How can a binder grip a largely helical surface where acidic and polar side chains lie beside greasy ones? Covering a polar group costs it its water, so the binder must offer something in return. That is the problem posed by this RelE/ParE family toxin, from a type II toxin-antitoxin system of the Parcubacteria group.

Target: MGNKFRTILLQDIEIFISSLPFDDQDKISGAIEALSDKKFGSVYIRQLKGDIKELKVKKYRLIFFIHEEIVYFVRIFIKKTNKTPKNEIDMAEKNYKLITN

Starting antibody Fv: VH: EVQLQESGPSLVKPSQTLSLTCSVTGDSVTSDLWSWIRKFPGNKLEYMGYINSRGWTNYHPSLKSRISITRDTSKNQYYLQLNSVTTEDTATYYCASNRKLVWGAGTTVTVSS VL: DIVLTQSPATLSVTPGDSVSLSCRASQSVINYLHWYQQKSHESPRLLIKYTSELASGIPSRFSGSGSGTDFTLSINSVETEDFGMYFCQQSLISPNTFGGGTKLEIK

Backbone model:
Amino acid sequence: MGNKFRTILLQDIEIFISSLPFDDQDKISGAIEALSDKKFGSVYIRQLKGDIKELKVKKYRLIFFIHEEIVYFVRIFIKKTNKTPKNEIDMAEKNYKLITN
Amino acid sequence: EVQLQESGPSLVKPSQTLSLTCSVTGDSVTSDLWSWIRKFPGNKLEYMGYINSRGWTNYHPSLKSRISITRDTSKNQYYLQLNSVTTEDTATYYCASNRKLVWGAGTTVTVSS
Amino acid sequence: DIVLTQSPATLSVTPGDSVSLSCRASQSVINYLHWYQQKSHESPRLLIKYTSELASGIPSRFSGSGSGTDFTLSINSVETEDFGMYFCQQSLISPNTFGGGTKLEIK
């Protein structure tokens, strides 16, 4: 697909999102859709490390990477500081290696 | 404590639509990924798909053209429709919670003339 | 799709034996690998979740280990109620997939 990414959420992430207030779910799904449509100017993305990126939606942070035209969302957490916790980056790197091998 | 129970017909004719209901108690049908799984004769299990809190579905690619999973939040139920069934759709059908990894009791559906 | 291959297909044992059942994934599932027991005419019963977490109410003679692509369910000193089918399931990404099963039967 040249014009859109496919998106995959790890099932832990989708279950976490399912527990959120409906408005928050709506904002998260809208941001994921914008990213899938390659509308990068419509979303807040930060580079974390290597191929690992962070999508900001309200108080939520979704860690993702793109591999072979697929966006993999592998972590979600609630922002507590401006710095992404090291354990979230480490877990995302572990998932990256396991998915991309 | 979440409990799931399947209900629906035990016999469906080929080319008809198979319709099943899953009744959920102890949790909201909007709080998990709610799935349908089937077990064929010979013990092969197939994950058919799920519905999430937004009503979005994810279907096994081989079923995508004929499967529908829906829900009714007021009844706390979700549903399976499988169109144009053949004898190869004969199986025991289970509903399940993805978060709790809990399965219903299962209902056996035979597709036969 | 992630293919899960269980071996052996059938395992014949005497009560009191200790056994290991294998599940191999065609690509890494991290630790998103679950084990179920299914006896005749019953629904699957969760034994182990996330590779090694014993499910509530499951006897401690059951254990799970492994990571990535290679997983093992172990039963220390098989009891008569343990005979039946055993399935592994990956829940990392859609579609979720199951192994073909191992039948544990009395020798």

Every structure and outcome here is a computed prediction, and nothing has been measured. Numbering is sequential along each chain. Binder residues are marked heavy or light, and their contact partners belong to the target.

## Mutant 1

Problem: Light Tyr32, in CDR-L1, packs against Asp12 and hydrogen-bonds to it. Does changing light tyrosine 32 to phenylalanine improve on the starting design?

Solution: No, it is a poorer predicted binder, with no reliable placement on the target. Only a hydroxyl is removed, which suggests that Asp12 needs a polar partner.

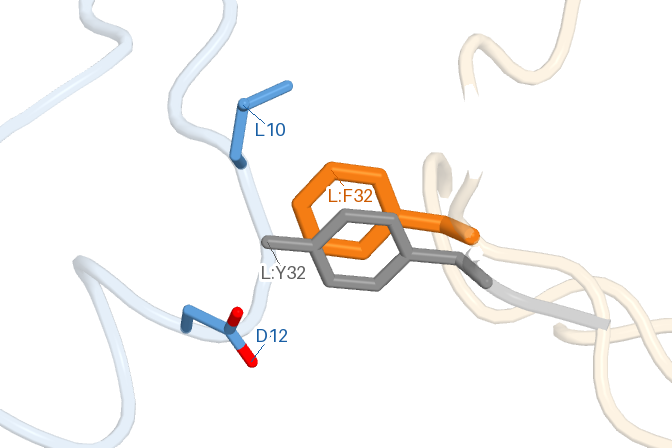
Light tyrosine 32 to phenylalanine near target Leu10 and Asp12, with the old side chain gray, the new orange and the target blue. Each close-up shows one of several predicted models, with close polar atoms joined by dashes; some don't hold up in repeat predictions, and the text doesn't count them.

## Mutant 2

Problem: Heavy Tyr50, in CDR-H2, lies against Glu14 and hydrogen-bonds to it. Evaluate heavy tyrosine 50 to tryptophan, with light tyrosine 32 to phenylalanine again beside Asp12: better, worse or equivalent?

Solution: Predicted binding is worse, and the pose uncertain. The phenylalanine is harmful alone, so we learn only that tryptophan does not rescue it.

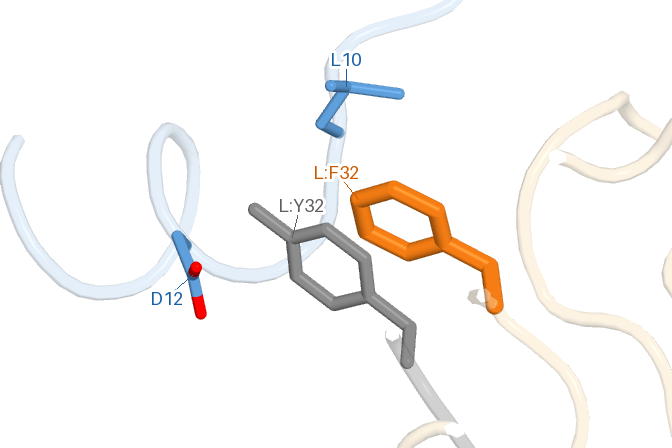
Light tyrosine 32 to phenylalanine near target Leu10 and Asp12.

## Mutant 3

Problem: Heavy Asn98, in CDR-H3, grazes Gln11 and Ile15, while light Ile93, in CDR-L3, packs against Ile8. Which way does binding move with heavy asparagine 98 to tryptophan and light isoleucine 93 to leucine?

Solution: Downward, in the prediction, with no dependable pose. The large ring may crowd Gln11, though the leucine could also be responsible.

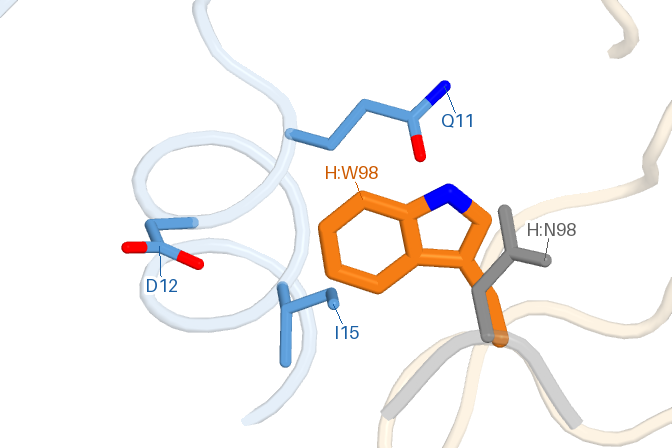
Heavy asparagine 98 to tryptophan, overlaid on the earlier pose, near target Gln11, Asp12 and Ile15.

## Mutant 4

Problem: Heavy Leu33, in CDR-H1, rests on Glu14 and Ile15, and heavy Asn52 hydrogen-bonds to Glu14. Do heavy leucine 33 to aspartate and heavy asparagine 52 to serine make a better binder?

Solution: No, a far poorer one is predicted, without a credible pose. Aspartate probably repels Glu14, and the shorter serine may not reach it.

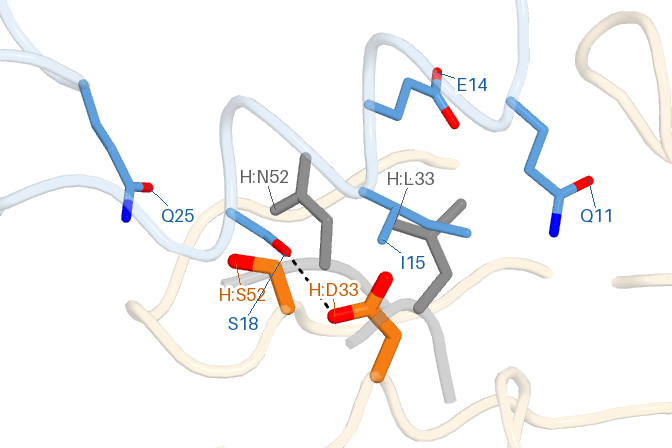
Heavy leucine 33 to aspartate and asparagine 52 to serine near target Glu14, Ile15 and Ser18.

## Mutant 5

Problem: Light Leu92, in CDR-L3, sits against Leu10. How does light leucine 92 to phenylalanine rate?

Solution: About equivalent in computed binding, so it is not kept. The ring retains Leu10 and reaches Ile99, but heavy Trp56 loses Ser29 and light Ile93 loses Ile8. The gains and losses seem to cancel.

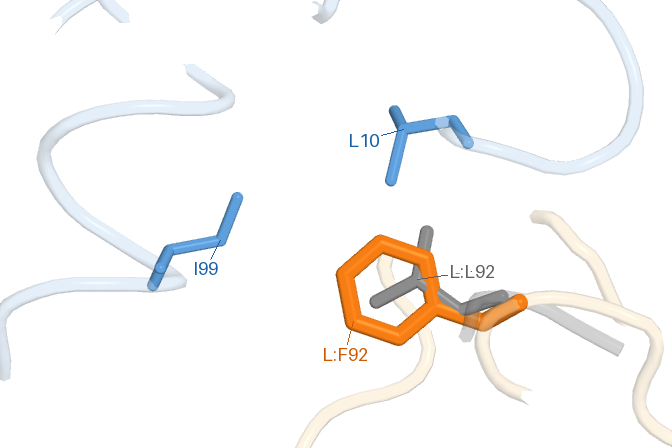
Light leucine 92 to phenylalanine near target Leu10 and Ile99.

## Mutant 6

Problem: Heavy Arg54, in CDR-H2, lies along Phe22 and Gln25 and forms a salt bridge with Asp26. Where does binding go with heavy arginine 54 to leucine, plus heavy leucine 33 to asparagine over Glu14 and Ile15?

Solution: Predicted binding falls, and no trustworthy pose emerges. One change removes a complementary charge and the other a greasy surface, so either could matter.

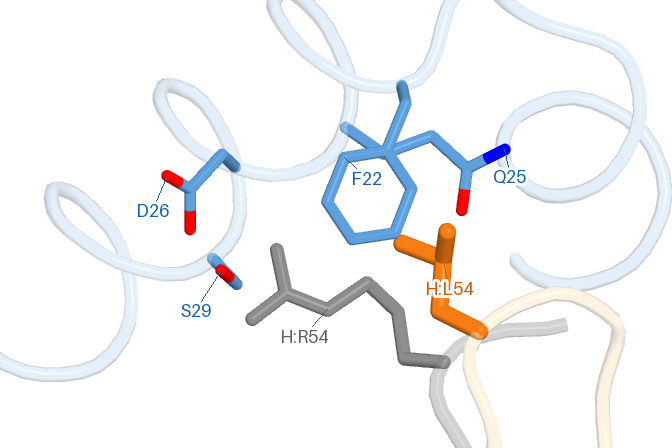
Heavy arginine 54 to leucine, overlaid on the earlier pose, near target Phe22, Gln25 and Asp26.

## Mutant 7

Problem: Light Tyr32 hydrogen-bonds to Asp12, and light Ser94, in CDR-L3, to Gln11. Do light tyrosine 32 to lysine and light serine 94 to threonine give a better binder?

Solution: Yes, a far better one is predicted, and both changes carry forward as the best design so far. Lysine forms a salt bridge with Asp12, and threonine hydrogen-bonds to Gln11 and Glu14. The backbones of heavy Asp32 and Ser53 now bond to Ser18, though Ser53 no longer packs against it, and heavy Trp56 settles on Gln25. Better pairing with the acids probably helps, but we cannot divide the credit.

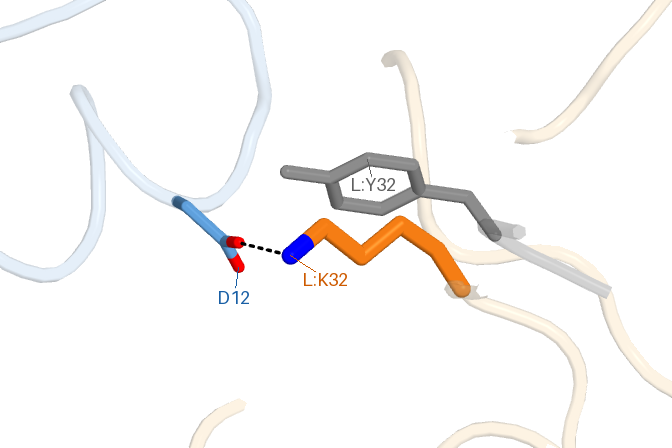
Light tyrosine 32 to lysine near target Asp12.

## Mutant 8

Problem: Heavy Val29, in CDR-H1, makes no lasting contact with the target. Against the best design so far, is heavy valine 29 to isoleucine better, worse or equivalent?

Solution: Better, by prediction, and the change is kept. Isoleucine has no stable contact either, so the interface does not explain the gain. Perhaps the extra carbon steadies the loop.

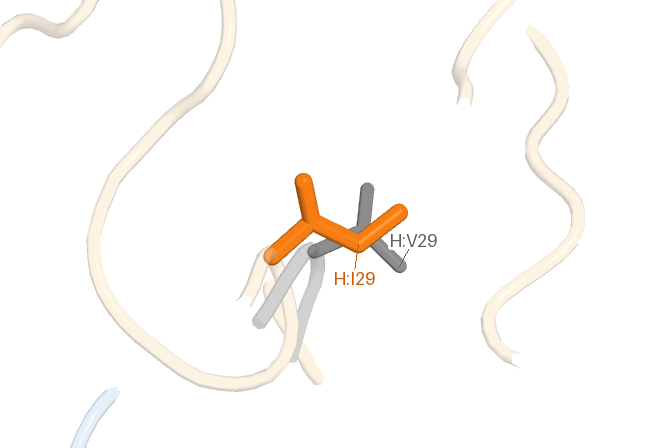
Heavy valine 29 to isoleucine, with no target residue close enough to draw.

## Mutant 9

Problem: Heavy Leu33 now covers Gln11, Glu14 and Ile15, and light Ile30, in CDR-L1, meets Asn95 and Leu98. Which direction does binding take with heavy leucine 33 to histidine and light isoleucine 30 to alanine?

Solution: Steeply downward, the model predicts, leaving the pose unresolved. A polar ring and a shortened side chain plausibly spoil packing on both patches.

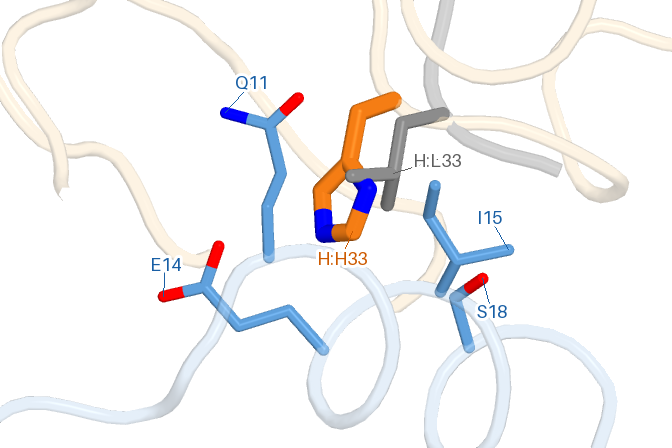
Heavy leucine 33 to histidine near target Gln11, Glu14 and Ile15.

## Mutant 10

Problem: Light Thr94 hydrogen-bonds to Gln11 and Glu14. Does light threonine 94 to aspartate beat the best design so far?

Solution: No, its predicted binding is far poorer. Aspartate keeps Gln11 but loses Glu14, probably because like charges repel. The heavy backbone bonds to Ser18 go too, and heavy Thr30 replaces heavy Arg54 against Phe22.

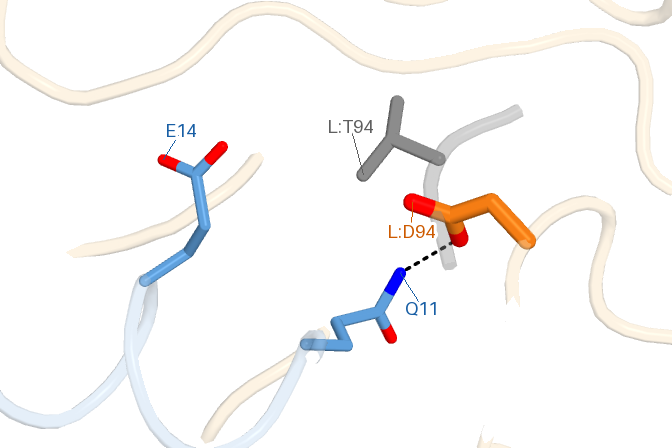
Light threonine 94 to aspartate near target Gln11 and Glu14.

## Mutant 11

Problem: Heavy Asn52 now only brushes Ser18 and Gln25, while light Asn96, in CDR-L3, hydrogen-bonds to Gln11. How do you rate heavy asparagine 52 to phenylalanine with light asparagine 96 to alanine?

Solution: Much worse in computed binding, with no convincing placement. Alanine cannot supply the bond to Gln11, and the ring may lack room.

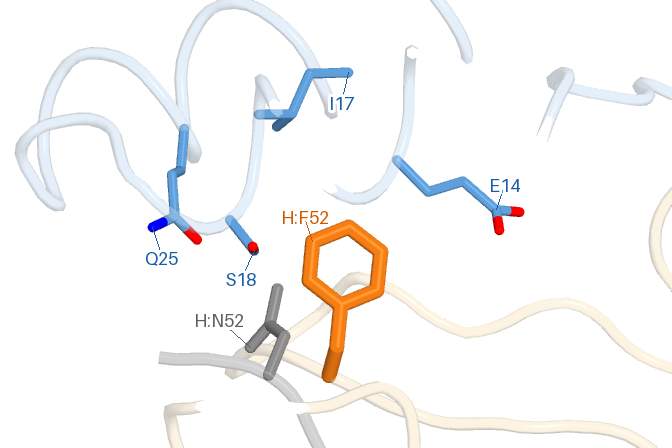
Heavy asparagine 52 to phenylalanine near target Glu14, Ser18 and Gln25.

## Mutant 12

Problem: Heavy Leu33 covers Gln11, Glu14 and Ile15, and light Asn96 bonds to Gln11. Which way does binding move with heavy leucine 33 to isoleucine and light asparagine 96 to glycine?

Solution: Far downward in the prediction, and the pose is doubtful. Losing the amide is again a suspect, though isoleucine's different branching may also fit badly.

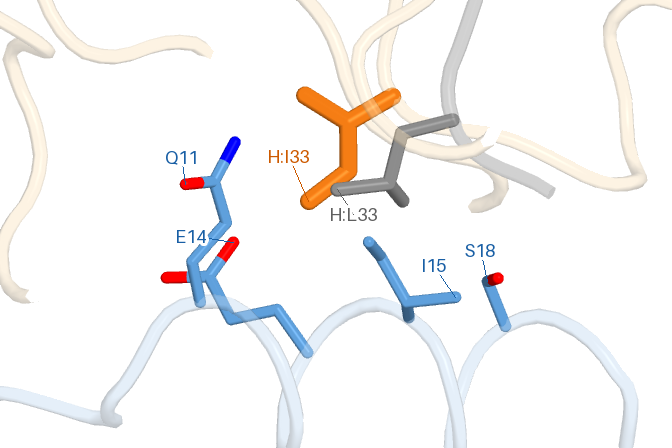
Heavy leucine 33 to isoleucine near target Gln11, Glu14 and Ile15.

## Mutant 13

Problem: Light Tyr50, in CDR-L2, just skims Asp12, as light Ser91 does Gln11. Are light tyrosine 50 to methionine and light serine 91 to alanine an improvement?

Solution: No, predicted binding is roughly on par, and neither is kept. Methionine finds no lasting partner, and alanine still skims Gln11. These marginal contacts apparently contribute little.

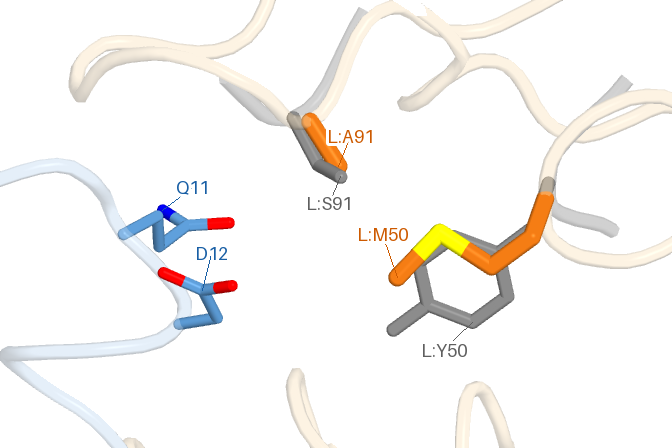
Light serine 91 to alanine and tyrosine 50 to methionine near target Gln11 and Asp12.

## Mutant 14

Problem: Light Ile30 rests on Asn95 and Leu98, and light Lys32 pairs with Asp12. Evaluate light isoleucine 30 to arginine with light lysine 32 to aspartate.

Solution: A much worse binder is predicted. Arginine keeps the packing, bonds to Asn95 and takes over the salt bridge, but aspartate has no regular partner and the heavy chain loses bonds to Ser18. An acid near Asp12 may cost more than the relocated bridge repays.

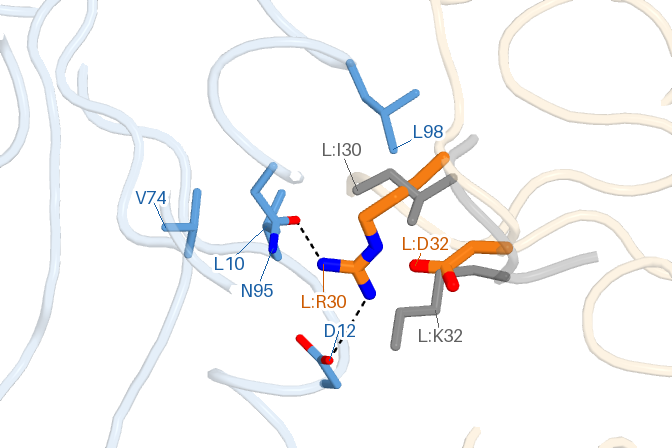
Light isoleucine 30 to arginine and lysine 32 to aspartate near target Asp12, Asn95 and Leu98.

## Mutant 15

Problem: Light Thr94 links Gln11 and Glu14 by hydrogen bonds. Where does binding go with light threonine 94 to leucine?

Solution: Computed binding drops sharply. Leucine hardly meets either residue, and heavy Leu33, Tyr50 and Trp56 each lose some packing. Taken with the aspartate mutant, this suggests a need for a small, neutral hydrogen-bond donor.

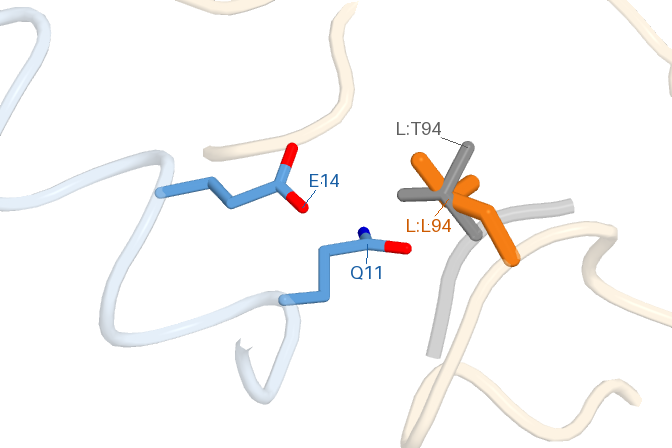
Light threonine 94 to leucine near target Gln11 and Glu14.

## Mutant 16

Problem: Heavy Arg54 lies against Phe22 and pairs with Asp26. Does heavy arginine 54 to leucine, alone, improve on the best design so far?

Solution: No, it is expected to bind far more poorly. Leucine packs against Gln25 instead, and heavy Asp32 and Ser53 lose bonds to Ser18. Arginine's reach and charge seem to anchor this end of the interface.

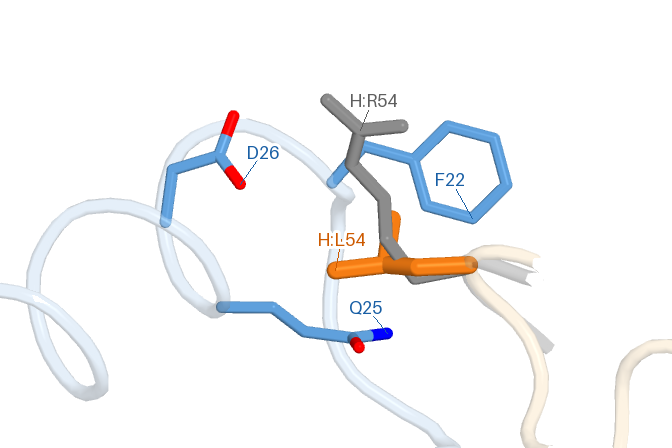
Heavy arginine 54 to leucine near target Phe22, Gln25 and Asp26.

## Mutant 17

Problem: Heavy Tyr50 packs and hydrogen-bonds with Glu14, while heavy Ser53 bonds to Ser18 and Gln25. Are heavy tyrosine 50 to lysine and heavy serine 53 to histidine better, worse or equivalent?

Solution: Far worse, by prediction. Lysine forms a salt bridge with Glu14, and histidine bonds to Gln25 and meets Phe22. But the Ser18 network disappears, and heavy Leu33 and Asn98 lose hold of Gln11. The new contacts apparently cannot replace that close fit.

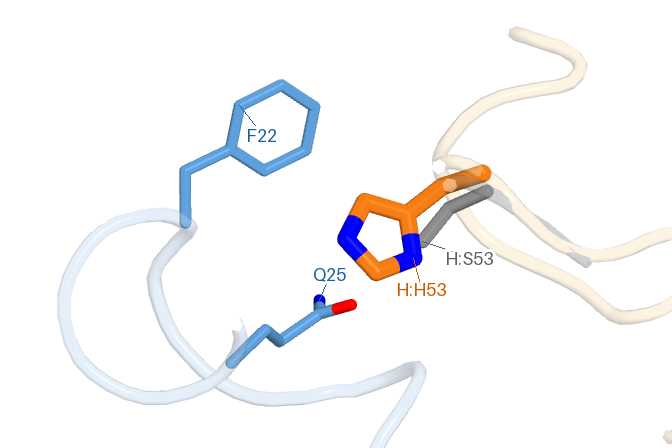
Heavy serine 53 to histidine near target Phe22 and Gln25, with the old binder overlaid on the new pose.

## Mutant 18

Problem: Heavy Arg54 holds Phe22 and Asp26, and light Ser91 grazes Gln11. Which direction does binding take with heavy arginine 54 to leucine and light serine 91 to asparagine?

Solution: Sharply downward, the model predicts. The pose shifts, leucine lies on Gln25, bonds to Ser18 are lost, and asparagine only grazes Gln11. Losing the arginine, so costly alone, probably explains the fall.

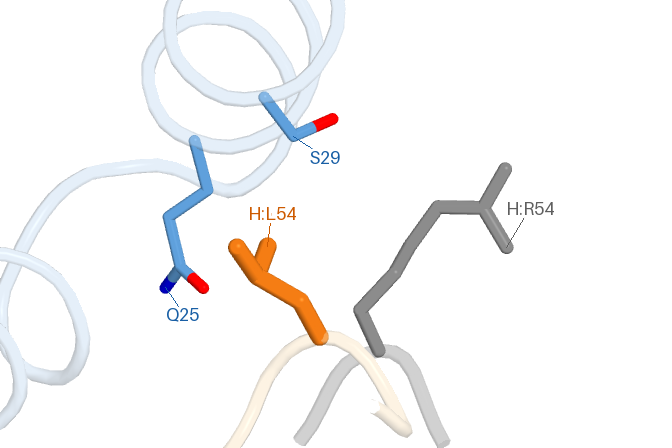
Heavy arginine 54 to leucine near target Gln25 and Ser29, with the old binder overlaid on the new pose.

## What this target wants

The best design overall is mutant 8, which carries light tyrosine 32 to lysine, light serine 94 to threonine and heavy valine 29 to isoleucine. It has a confidently modelled interface and is predicted to bind far better than the start.

Final design: VH: EVQLQESGPSLVKPSQTLSLTCSVTGDSITSDLWSWIRKFPGNKLEYMGYINSRGWTNYHPSLKSRISITRDTSKNQYYLQLNSVTTEDTATYYCASNRKLVWGAGTTVTVSS VL: DIVLTQSPATLSVTPGDSVSLSCRASQSVINKLHWYQQKSHESPRLLIKYTSELASGIPSRFSGSGSGTDFTLSINSVETEDFGMYFCQQSLITPNTFGGGTKLEIK

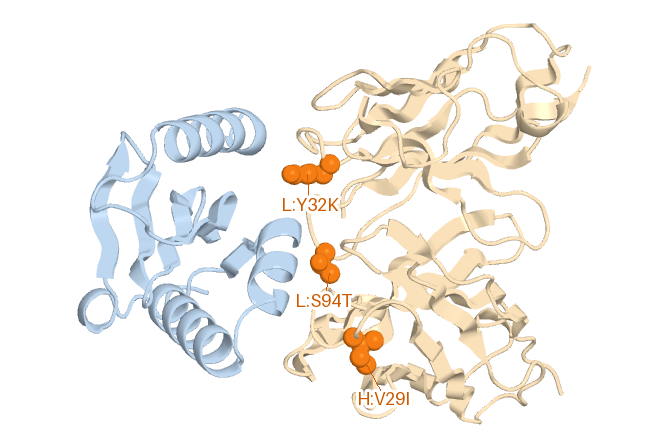
The whole final complex, with the target pale blue, the binder pale orange and the changed side chains as orange spheres.

The predictions favor positive charges at light 32 and heavy 54, facing Asp12 and Asp26. Around Gln11 and Glu14 they favor neutral hydrogen-bonding groups: light Thr94, light Asn96, heavy Asn98 and heavy Tyr50. Small heavy Ser53 suits the close approach to Ser18, and isoleucine is preferred to valine at heavy 29, away from the target.

Nonpolar packing completes the modelled interface, with heavy Leu33 on Ile15, light Ile30 on Leu98, and leucine or phenylalanine at light 92 on Leu10. The case for heavy 33, 50, 53 and 98 and light 30 and 96 is less certain, since none is changed alone.

The predictions argue against placing acids beside Asp12 or Glu14, replacing their polar partners with hydrocarbon, and buying a new salt bridge at the expense of the hydrogen bonds around Ser18.